The target was a GIY-YIG domain-containing protein from the Patescibacteria group.

Target sequence: MPRILTWSSLQLLESSIIDNLPQEAGVYRLSYKSADGPYYVFYVGQADNIRERLTQHLNGINTNPCVTTYIKNLKCYFVYTLIAESNLRKDIERTNYDHFKPKCNVQMPAGNFIDINYN

Starting binder sequence: SKKEKKKKAFKSFEKLVKNFIKKAKSKELKKNLKKIDKAIKKESLEEVFDVLKNYNFSKNADILIKILHVAQLILRGDFKEAEEVVEEYLSE

Folding the sequences together gives this model.
């Protein structure tokens, strides 16, 4: 039986939306919309402050060149789940990495696999 | 060796980019792809990403995504997978 997480709706990666996010710890995914339809996750992460981290990504601060290039050239979106406990965040991040195989993550996240919902 | 595998991966990457240069319909796209090819010859991912940062590929998202995918695999040290992905893209 999977652990049931509360994922946000899919939201456009823009400052007006990010500025309204809680300053709380969480796990997030970045995606782009293909011309032919589906959204593709290109980066997964976790942070002590999801608002601050997503702002950094939007502005190209402390963000790898792959992620920066996607955000510059494509219409990008995000989802998040608020998770206060650090070890659980690492496990969720690793599980997202294994599931979505995001092209922009440089290193495999340190956490362990856990059974979760993705929406 | 890891050095040998890295060299092969960059040569494969260059093959993909040369294919894009051959098919490019825009002089500006072709010019920037040639800059990427030059960066690949130097085995410099930093220079590859610099070109991608300074030129707007939004009209050529398919090319952009493929270049980023291979570049990221090489950055991670996944050299064999990089070669395999290049061959997959070249077969499309």
């Amino acid at each position: 039986m999977p652990r049931i997480l509360t994922w946000s709706s899919l939201q456009l990666l823009e400052s007006s939306i990010i500025d309204n996010l809680p300053q709380e710890a969480g796990v997030y995914r970045l995606s782009y919309k293909s011309a032919d339809g589906p959204y593709y996750v290109f980066y997964v992460g976790q942070a002590d402050n999801i608002r601050e981290r997503l702002t950094q990504h939007l502005n190209g601060i402390n963000t790898n060149p792959c992620v920066t290039t996607y955000i510059k050239n494509l219409k990008c979106y995000f989802v998040y789940t608020l998770i206060a406990e650090s070890n659980l965040r690492k496990d969720i991040e690793r599980t997202n990495y294994d599931h979505f195989k995001p092209k922009c993550n440089v290193q495999m996240p340190a956490g362990n696999f856990i059974d979760i919902n993705y929406n | 060796s890891k050095k040998e595998k890295k060299k092969k991966a960059f040569k494969s990457f260059e093959k993909l980019v040369k294919n894009f240069i051959k098919k490019a319909k825009s002089k500006e796209l072709k010019k920037n792809l040639k800059k990427i090819d030059k960066a690949i010859k130097k085995e410099s991912l930093e220079e590859v990403f610099d070109v991608l940062k300074n030129y707007n590929f939004s009209k050529n998202a398919d090319i952009l995504i493929k270049i980023l995918h291979v570049a990221q695999l090489i950055l991670r040290g996944d050299f064999k997978e990089a070669e395999e992905v290049v061959e997959e893209y070249l077969s499309e």

All structures and outcomes described here are computed predictions, with no experimental confirmation.

Round 1 applied Lys53Gln/Tyr55Gly to the starting binder. Lys53, in helix 3, had made a backbone hydrogen bond to target Lys72, while Tyr55, in the following loop, had only grazed target Lys72 and Asn73. The pair was predicted to render the binder far stickier, and the variant became the incumbent. Gln53 kept the backbone bond and added packing against target Pro65, and Gly55 formed its own backbone bond to target Lys72, although binder Gln72 stopped packing against target Cys104. Glycine may have let the loop bend toward the target, but neither mutation was tested alone.

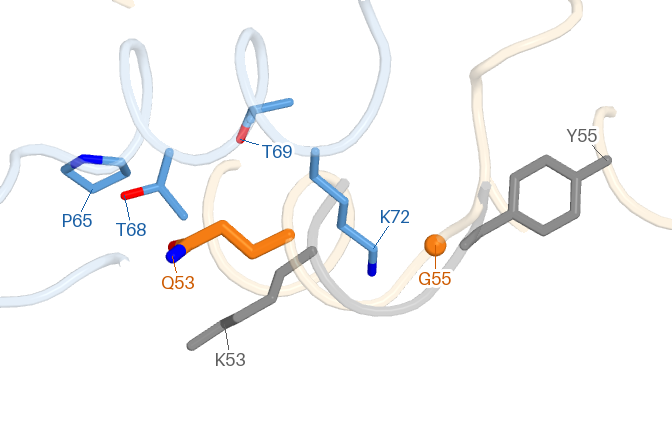
Lys53Gln/Tyr55Gly, with old side chains in gray, new ones in orange, and target Pro65, Thr68, Thr69 and Lys72 in blue. Dashes in these pictures mark polar contacts in a single prediction; only those that persist from model to model count as bonds in the text.

Round 2 tried Asn54Phe/Leu75Pro. Asn54, in helix 3, had brushed target Lys72, and Leu75, in helix 4, had brushed target Val106. The computed verdict was strongly destabilizing for binding, and the incumbent stayed. The variant could not be placed reliably on the target. Proline lacks the backbone hydrogen that a helix uses for bonding, so distortion of helix 4 was a plausible cause.

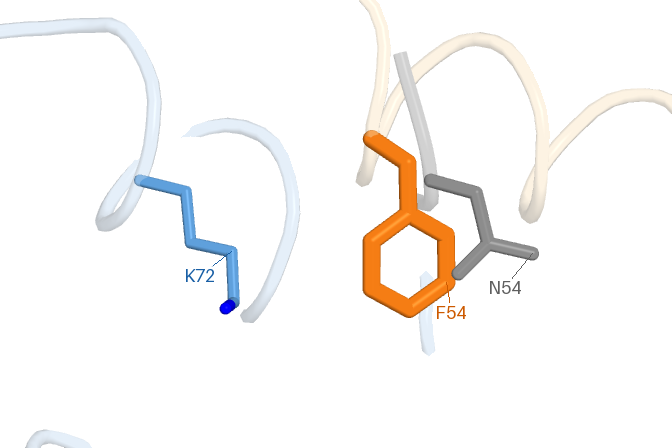
Asn54Phe beside target Lys72.

Round 3 made Phe49Val/Leu52Thr in helix 3, where Phe49 had rested against target Pro65 and Leu52 had lightly touched target Thr69. The variant was predicted to bind far worse and was dropped. No dependable arrangement of the complex emerged. Both replacements were smaller and branched near the backbone, which may have thinned the nonpolar contact and weakened the helix.

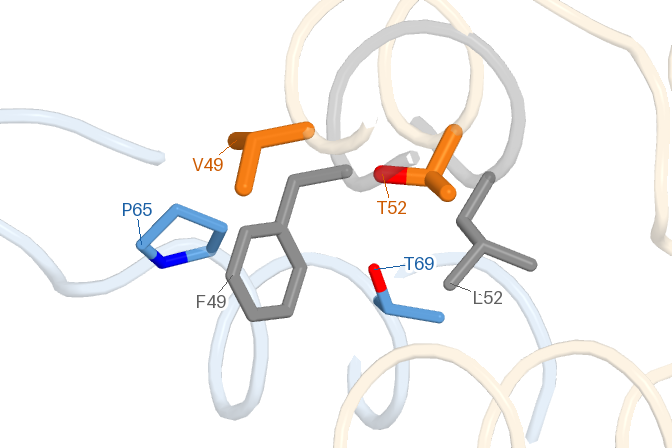
Phe49Val/Leu52Thr with target Pro65 and Thr69.

Round 4 introduced Ala61Gln/Leu64His in helix 4. Ala61 had just reached target Leu74, and Leu64 had packed against target Thr69 and Asn73. One would expect this variant to bind much more weakly than the incumbent, which was retained. Its position on the target was uncertain. Polar side chains may have been costly to bury here, though the two effects could not be separated.

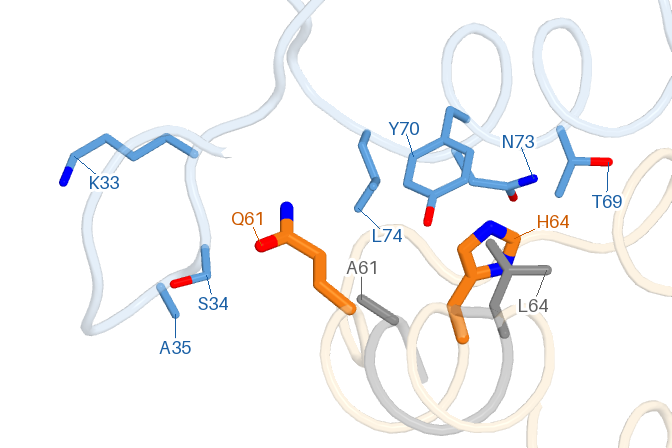
Ala61Gln/Leu64His among target residues including Thr69, Tyr70, Asn73 and Leu74.

Round 5 changed the binder's loop with Phe57Leu/Ser58Leu. Both original residues had made backbone hydrogen bonds to target Asn73. With these mutations, modelled binding appeared greatly diminished, and neither was kept. There was no trustworthy pose to inspect. Backbone bonds depend on loop shape, so the new side chains may have disturbed them indirectly.

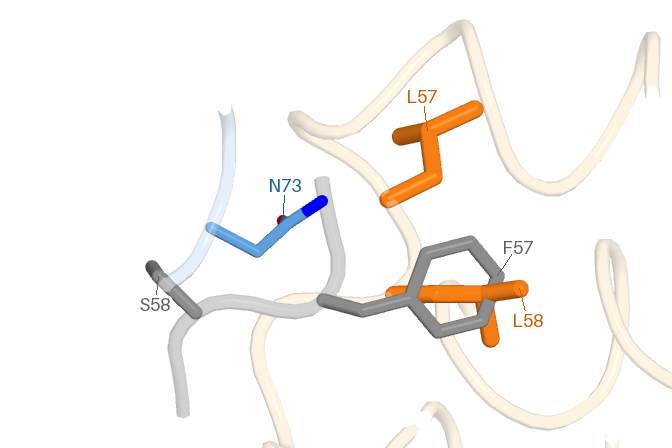
Phe57Leu/Ser58Leu laid onto the earlier design's pose, beside target Asn73.

Round 6 combined Leu52Ala/Phe57Asp/Leu68Asp. Leu52 had grazed target Thr69, Phe57 had bonded through its backbone to target Asn73, and Leu68, in helix 4, had lain against target Cys66, Thr69 and Tyr70. Interaction was predicted to be heavily disfavoured, so the incumbent stood. The binder found no convincing placement. A charge facing the uncharged patch at position 68 was a likely liability, but the other mutations could also have contributed.

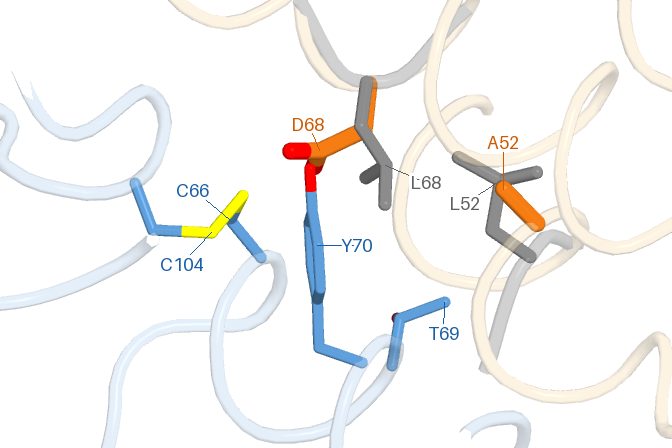
Leu52Ala/Leu68Asp laid onto the earlier design's pose, with target Cys66, Thr69, Tyr70 and Cys104.

Round 7 tested Gln53Leu/Arg76Tyr. Gln53 had packed against target Pro65 and made a backbone bond to target Lys72, while Arg76, in helix 4, had leaned on target Val106. The pair rendered the binder far less sticky in the prediction and was discarded. Leu53 traded the glutamine's contacts for packing against target Thr68 and Thr69, Tyr76 still met target Val106, and binder Gln72 lost its packing against target Cys66. Removing flexible polar side chains from both helices may have altered how the binder sat.

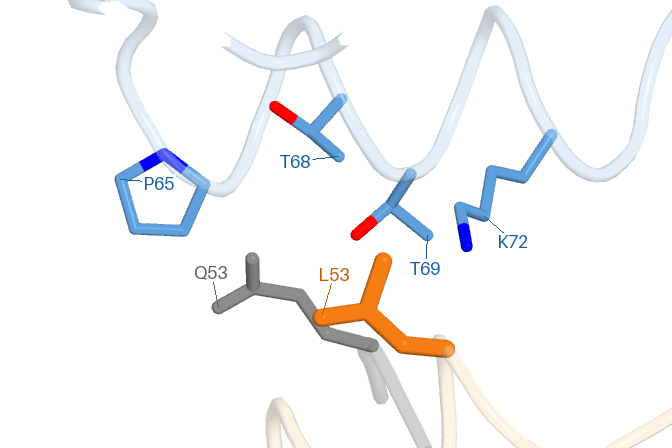
Gln53Leu with target Pro65, Thr68, Thr69 and Lys72.

Round 8 made Gln53Glu/Ser58Ala, replacing the glutamine that met target Pro65 and Lys72 and the serine whose backbone bonded to target Asn73. The change was computed to destabilize binding and was not adopted. Glu53 kept the glutamine's contacts and added target Thr68, whereas Ala58 lost the bond and scarcely reached target Asn73. Either the looser loop or the new negative charge could have been responsible.

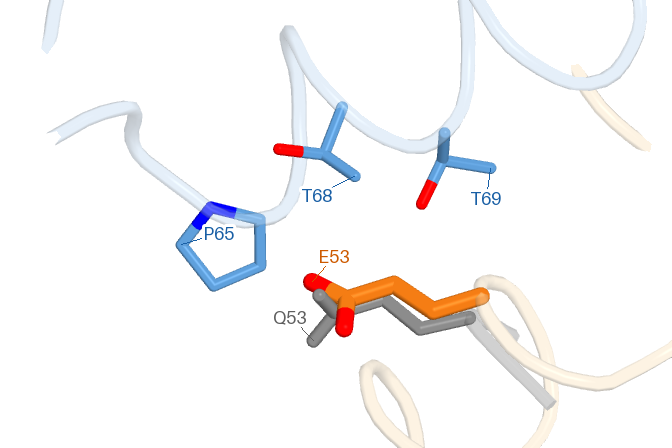
Gln53Glu with target Pro65, Thr68 and Thr69.

Round 9 tried Asn54Trp/Gln72Leu. Asn54 had skimmed target Lys72, and the binder's Gln72, in helix 4, had packed against target Cys66 and hydrogen-bonded to the backbone of target Cys104. The variant bound far worse, by prediction, and the incumbent remained. No reliable complex was obtained. Leucine's side chain cannot make that hydrogen bond, which offered a likely explanation, although the bulky tryptophan could not be excluded.

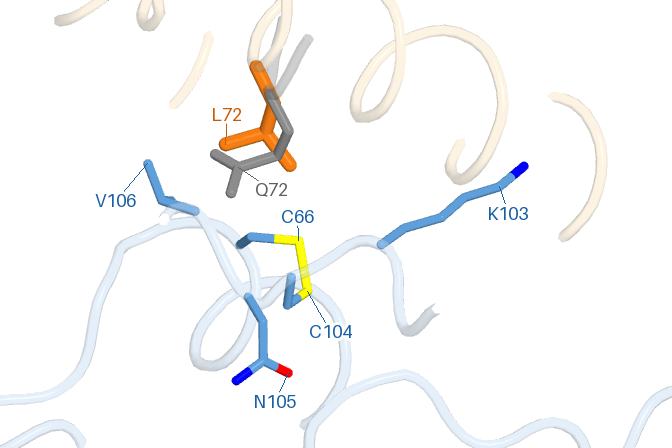
Gln72Leu with target Cys66, Lys103, Cys104, Asn105 and Val106.

Round 10 paired Gln53Met/Asn54Phe. Gln53 had engaged target Pro65 and Lys72, and Asn54 had lain at the edge of that lysine. The variant was expected to bind more weakly than the incumbent and was set aside. Met53 packed against target Pro65, Thr68 and Thr69 but lacked the backbone bond, Phe54 stayed marginal, and binder Ile65 lost its packing against target Tyr70. Extra nonpolar contact apparently did not make up for the losses. Since Phe54 was compatible with a defined pose here, proline became the stronger suspect in round 2.

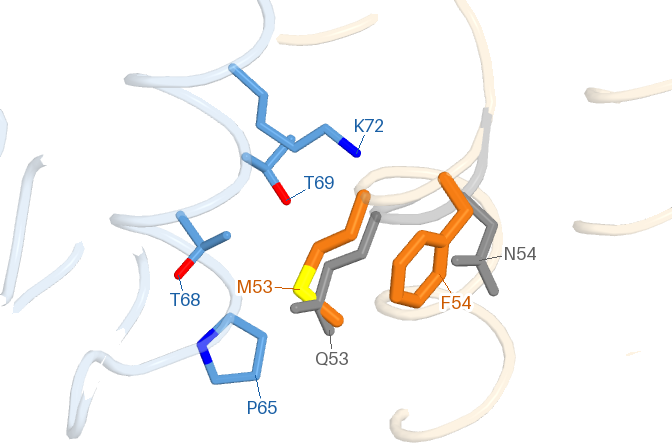
Gln53Met/Asn54Phe with target Pro65, Thr68, Thr69 and Lys72.

Round 11 introduced Gln53Met/Leu64Tyr, changing the same glutamine along with the leucine that had rested on target Thr69 and Asn73. In their presence, predicted binding appeared sharply diminished, and the incumbent held. The binder's placement was unresolved. Met53 had allowed a defined pose in round 10, which suggested that tyrosine was too large or too polar for position 64.

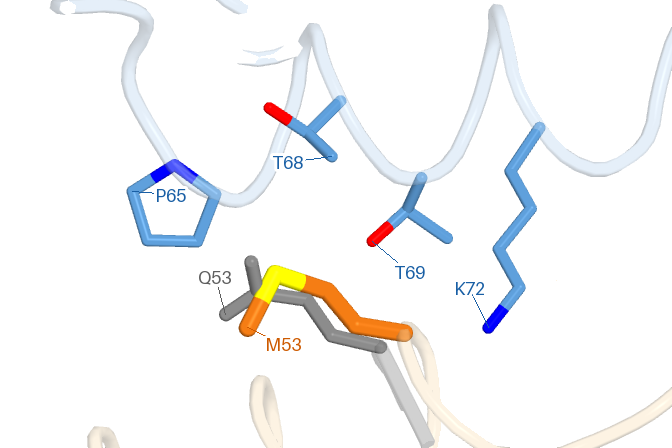
Gln53Met with target Pro65, Thr68, Thr69 and Lys72.

Round 12 applied Phe49Leu/Leu52Asp. Phe49 had covered target Pro65, and Leu52 had made glancing contact with target Thr69. Under this variant, the computed interaction was strongly disfavoured, and it was dropped. No credible pose resulted. As in rounds 3 and 6, losing Leu52 accompanied a large decline, hinting that it mattered more than its light contact implied, though it was never changed alone.

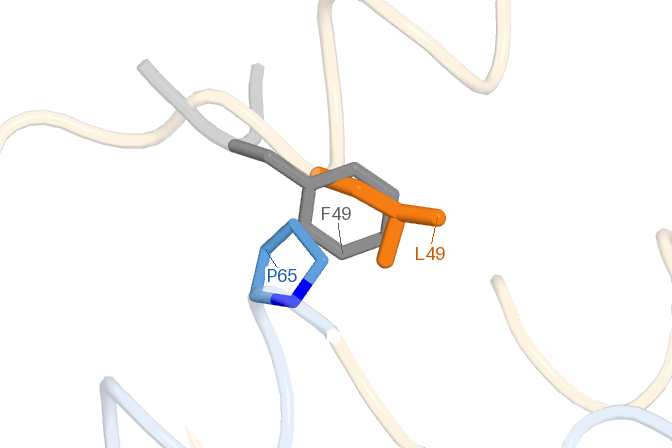
Phe49Leu beside target Pro65.

Round 13 made the single mutation His69Trp in helix 4, where histidine had packed against target Lys103. It was predicted to make the binder stickier, and the variant became the incumbent. Trp69 met the same lysine, its broader ring probably covering more of that side chain's hydrocarbon stem. Elsewhere, binder Leu52 gained a backbone bond to target Asn73. Binder Gln53 exchanged its backbone bond to target Lys72 for a hydrogen bond to the backbone of target Pro65 and packing against target Thr68, so some benefit may have come from helix 3 resettling.

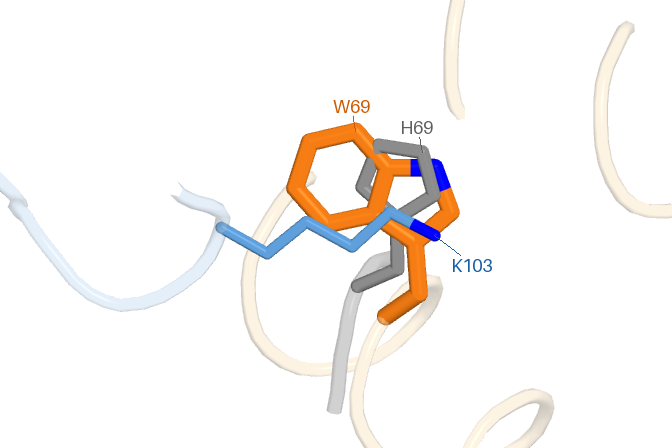
His69Trp beside target Lys103.

Round 14 tested Ile36Leu/Leu75Val. Ile36, in helix 2, had no persistent contact with the target, and Leu75 had only brushed target Val106. The predicted verdict was stabilizing for binding, and both mutations entered the incumbent. Val75 now packed against target Val106, while Leu36 stayed out of the interface. A neater fit between the valines was the simplest explanation, but an effect of Leu36 on the binder's fold remained possible.

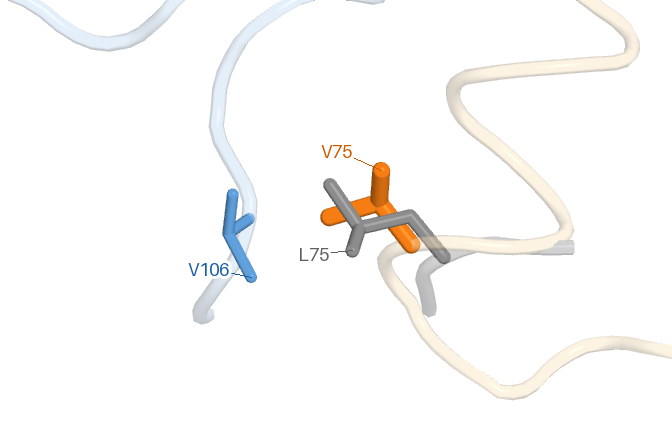
Leu75Val beside target Val106.

Round 15 tried Phe49Trp/Asn56Asp. Phe49 had by then been packing against target Pro65 and Cys66, and loop residue Asn56 had grazed target Asn73. The variant was predicted to bind about equally well, so the incumbent was kept. Both new residues reproduced the old contacts. Binder Gln53 and Gly55 gained backbone bonds to target Lys72, as did binder Ser58 to target Asn73. Meanwhile, binder Leu52 lost its bond to target Asn73, and Gln53 its bonds to target Pro65 and Thr69. These exchanges may have cancelled out.

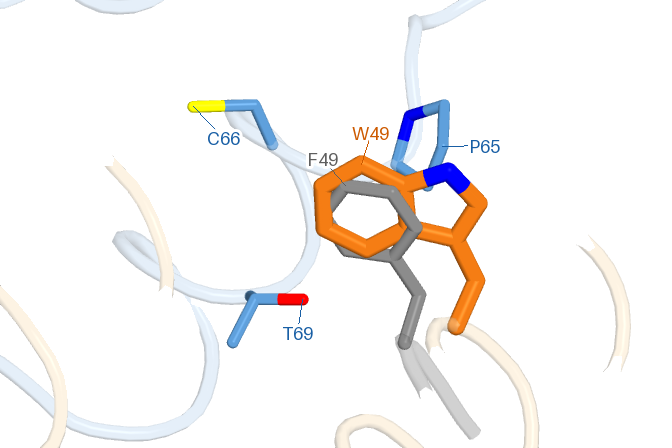
Phe49Trp with target Pro65, Cys66 and Thr69.

Round 16 reversed a charge in helix 3 with Asp50Lys, at a position that had made no lasting target contact. One would expect the variant to bind about as tightly as the incumbent, and it was not carried forward. Lys50 did not engage the target either, which probably explained the indifference to its charge.

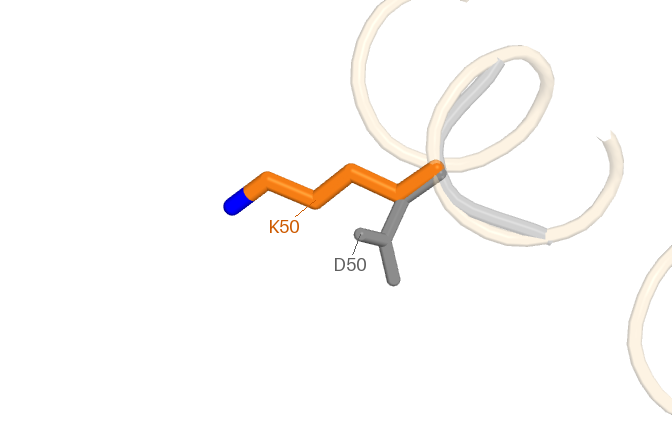
Asp50Lys, with no target residue close enough to be drawn.

Round 17 made Gln53Tyr alone. Gln53 had packed against target Thr68, Thr69 and Lys72 and hydrogen-bonded to target Thr69 and the backbone of target Pro65. With tyrosine present, modelled binding appeared diminished, and glutamine stayed. Tyr53 still lay against target Thr68 and Lys72 and made a backbone bond to the latter, but the glutamine's hydrogen bonds were gone, and binder Leu68 stopped packing against target Cys66. Together with the earlier replacements, this suggested that a slender, neutral amide suited the site best.

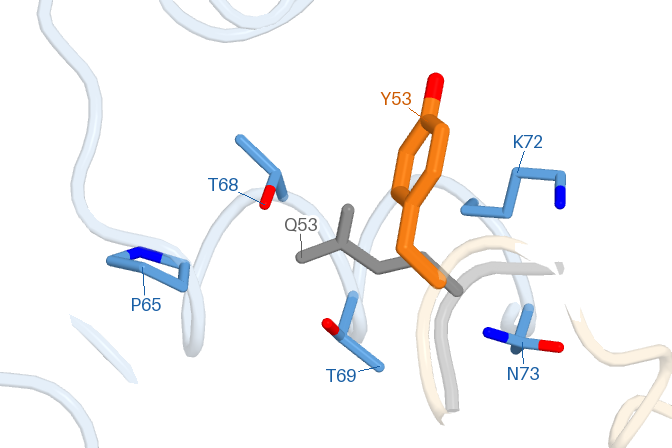
Gln53Tyr with target Pro65, Thr68, Thr69, Lys72 and Asn73.

Round 18 combined Phe49Trp/Asn60His/Leu68Ala. Phe49 had packed against target Pro65 and Cys66, loop residue Asn60 had no regular target partner, and Leu68 had lain against target Cys66, Thr69 and Tyr70. Interaction was predicted to be favoured, and the variant became the incumbent. Trp49 extended the old contacts to target Thr69, His60 remained unengaged, and Ala68 only skimmed target Tyr70. Binder Leu52 gained packing against target Thr69, and binder Ser58 gained packing and a backbone bond with target Asn73. Because Trp49 had brought no net gain alongside Asp56, the smaller Ala68 may have made room for it, although no variant isolated that pairing.

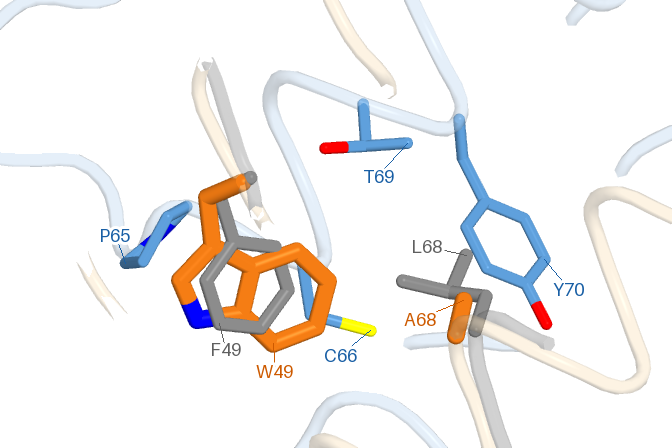
Phe49Trp/Leu68Ala with target Pro65, Cys66, Thr69 and Tyr70.

Round 19 introduced Trp49Tyr/Ile65Tyr/Gln72Asn. Trp49 had covered target Pro65, Cys66 and Thr69, and Ile65, in helix 4, had met target Tyr32 and Leu74. Gln72 had packed against target Cys66 and Cys104 and bonded to the latter's backbone. The mutations were predicted to leave the binder far less sticky and were rejected. Tyr49 no longer packed against target Thr69, Tyr65 kept the isoleucine's partners, and Asn72 left target Cys104 to bond with the backbone of target Lys103. Binder Leu64 also lost its packing against target Thr69, and binder Arg76 its bond to target Lys103. The shorter amide or the altered rings may have shifted helix 4.

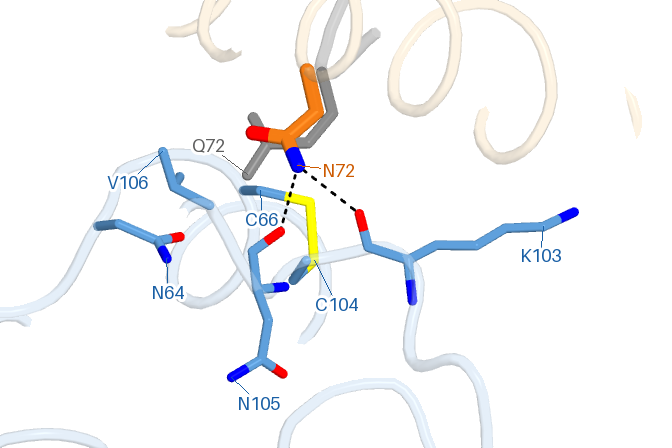
Gln72Asn with target Asn64, Cys66, Lys103, Cys104, Asn105 and Val106.

The best design came from round 18 and was predicted to bind far better than the start, with a confidently modelled interface. It carried Ile36Leu/Phe49Trp/Lys53Gln/Tyr55Gly/Asn60His/Leu68Ala/His69Trp/Leu75Val.

Final binder sequence: SKKEKKKKAFKSFEKLVKNFIKKAKSKELKKNLKKLDKAIKKESLEEVWDVLQNGNFSKHADILIKIAWVAQLIVRGDFKEAEEVVEEYLSE

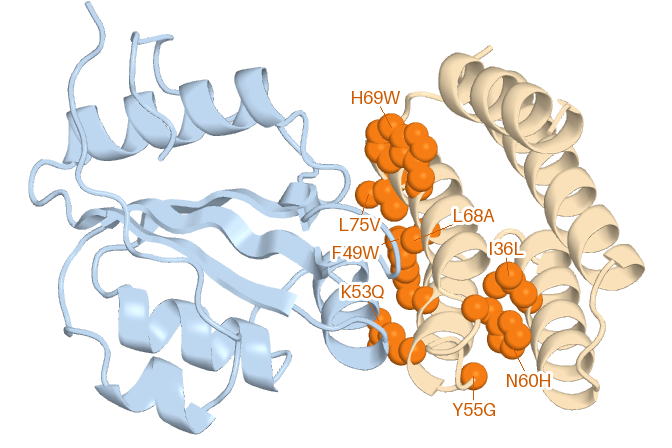
The whole final complex, with the target in pale blue, the binder in pale orange, and side chains that differ from the start as orange spheres.

The predictions favoured a binder that held both the target helix spanning Pro65 to Asn73 and the target loop from Pro102 to Val106. Along the helix, they favoured a large aromatic at binder position 49, leucines at 52 and 64, and glutamine at 53 for packing and hydrogen bonding. Tryptophan at 49 did best in a design with alanine at 68. The preferred binder loop had Gly55 and kept the backbone bonds from Phe57 and Ser58 to target Asn73, while binder Ile65 covered target Tyr32 and Leu74.

Against the target loop, the predictions favoured tryptophan at binder position 69 over target Lys103, glutamine at 72 reaching the backbone of target Cys104, valine at 75 against target Val106, and arginine at 76 bonding to the loop's backbone. They disfavoured designs with proline in helix 4, aspartate at 52, 57 or 68, histidine or tyrosine at 64, or replacements for Gln53, Ser58 or Gln72. Only Trp69 over histidine and Gln53 over tyrosine rested on single mutations; the other preferences were inferred from combined changes and modelled contacts.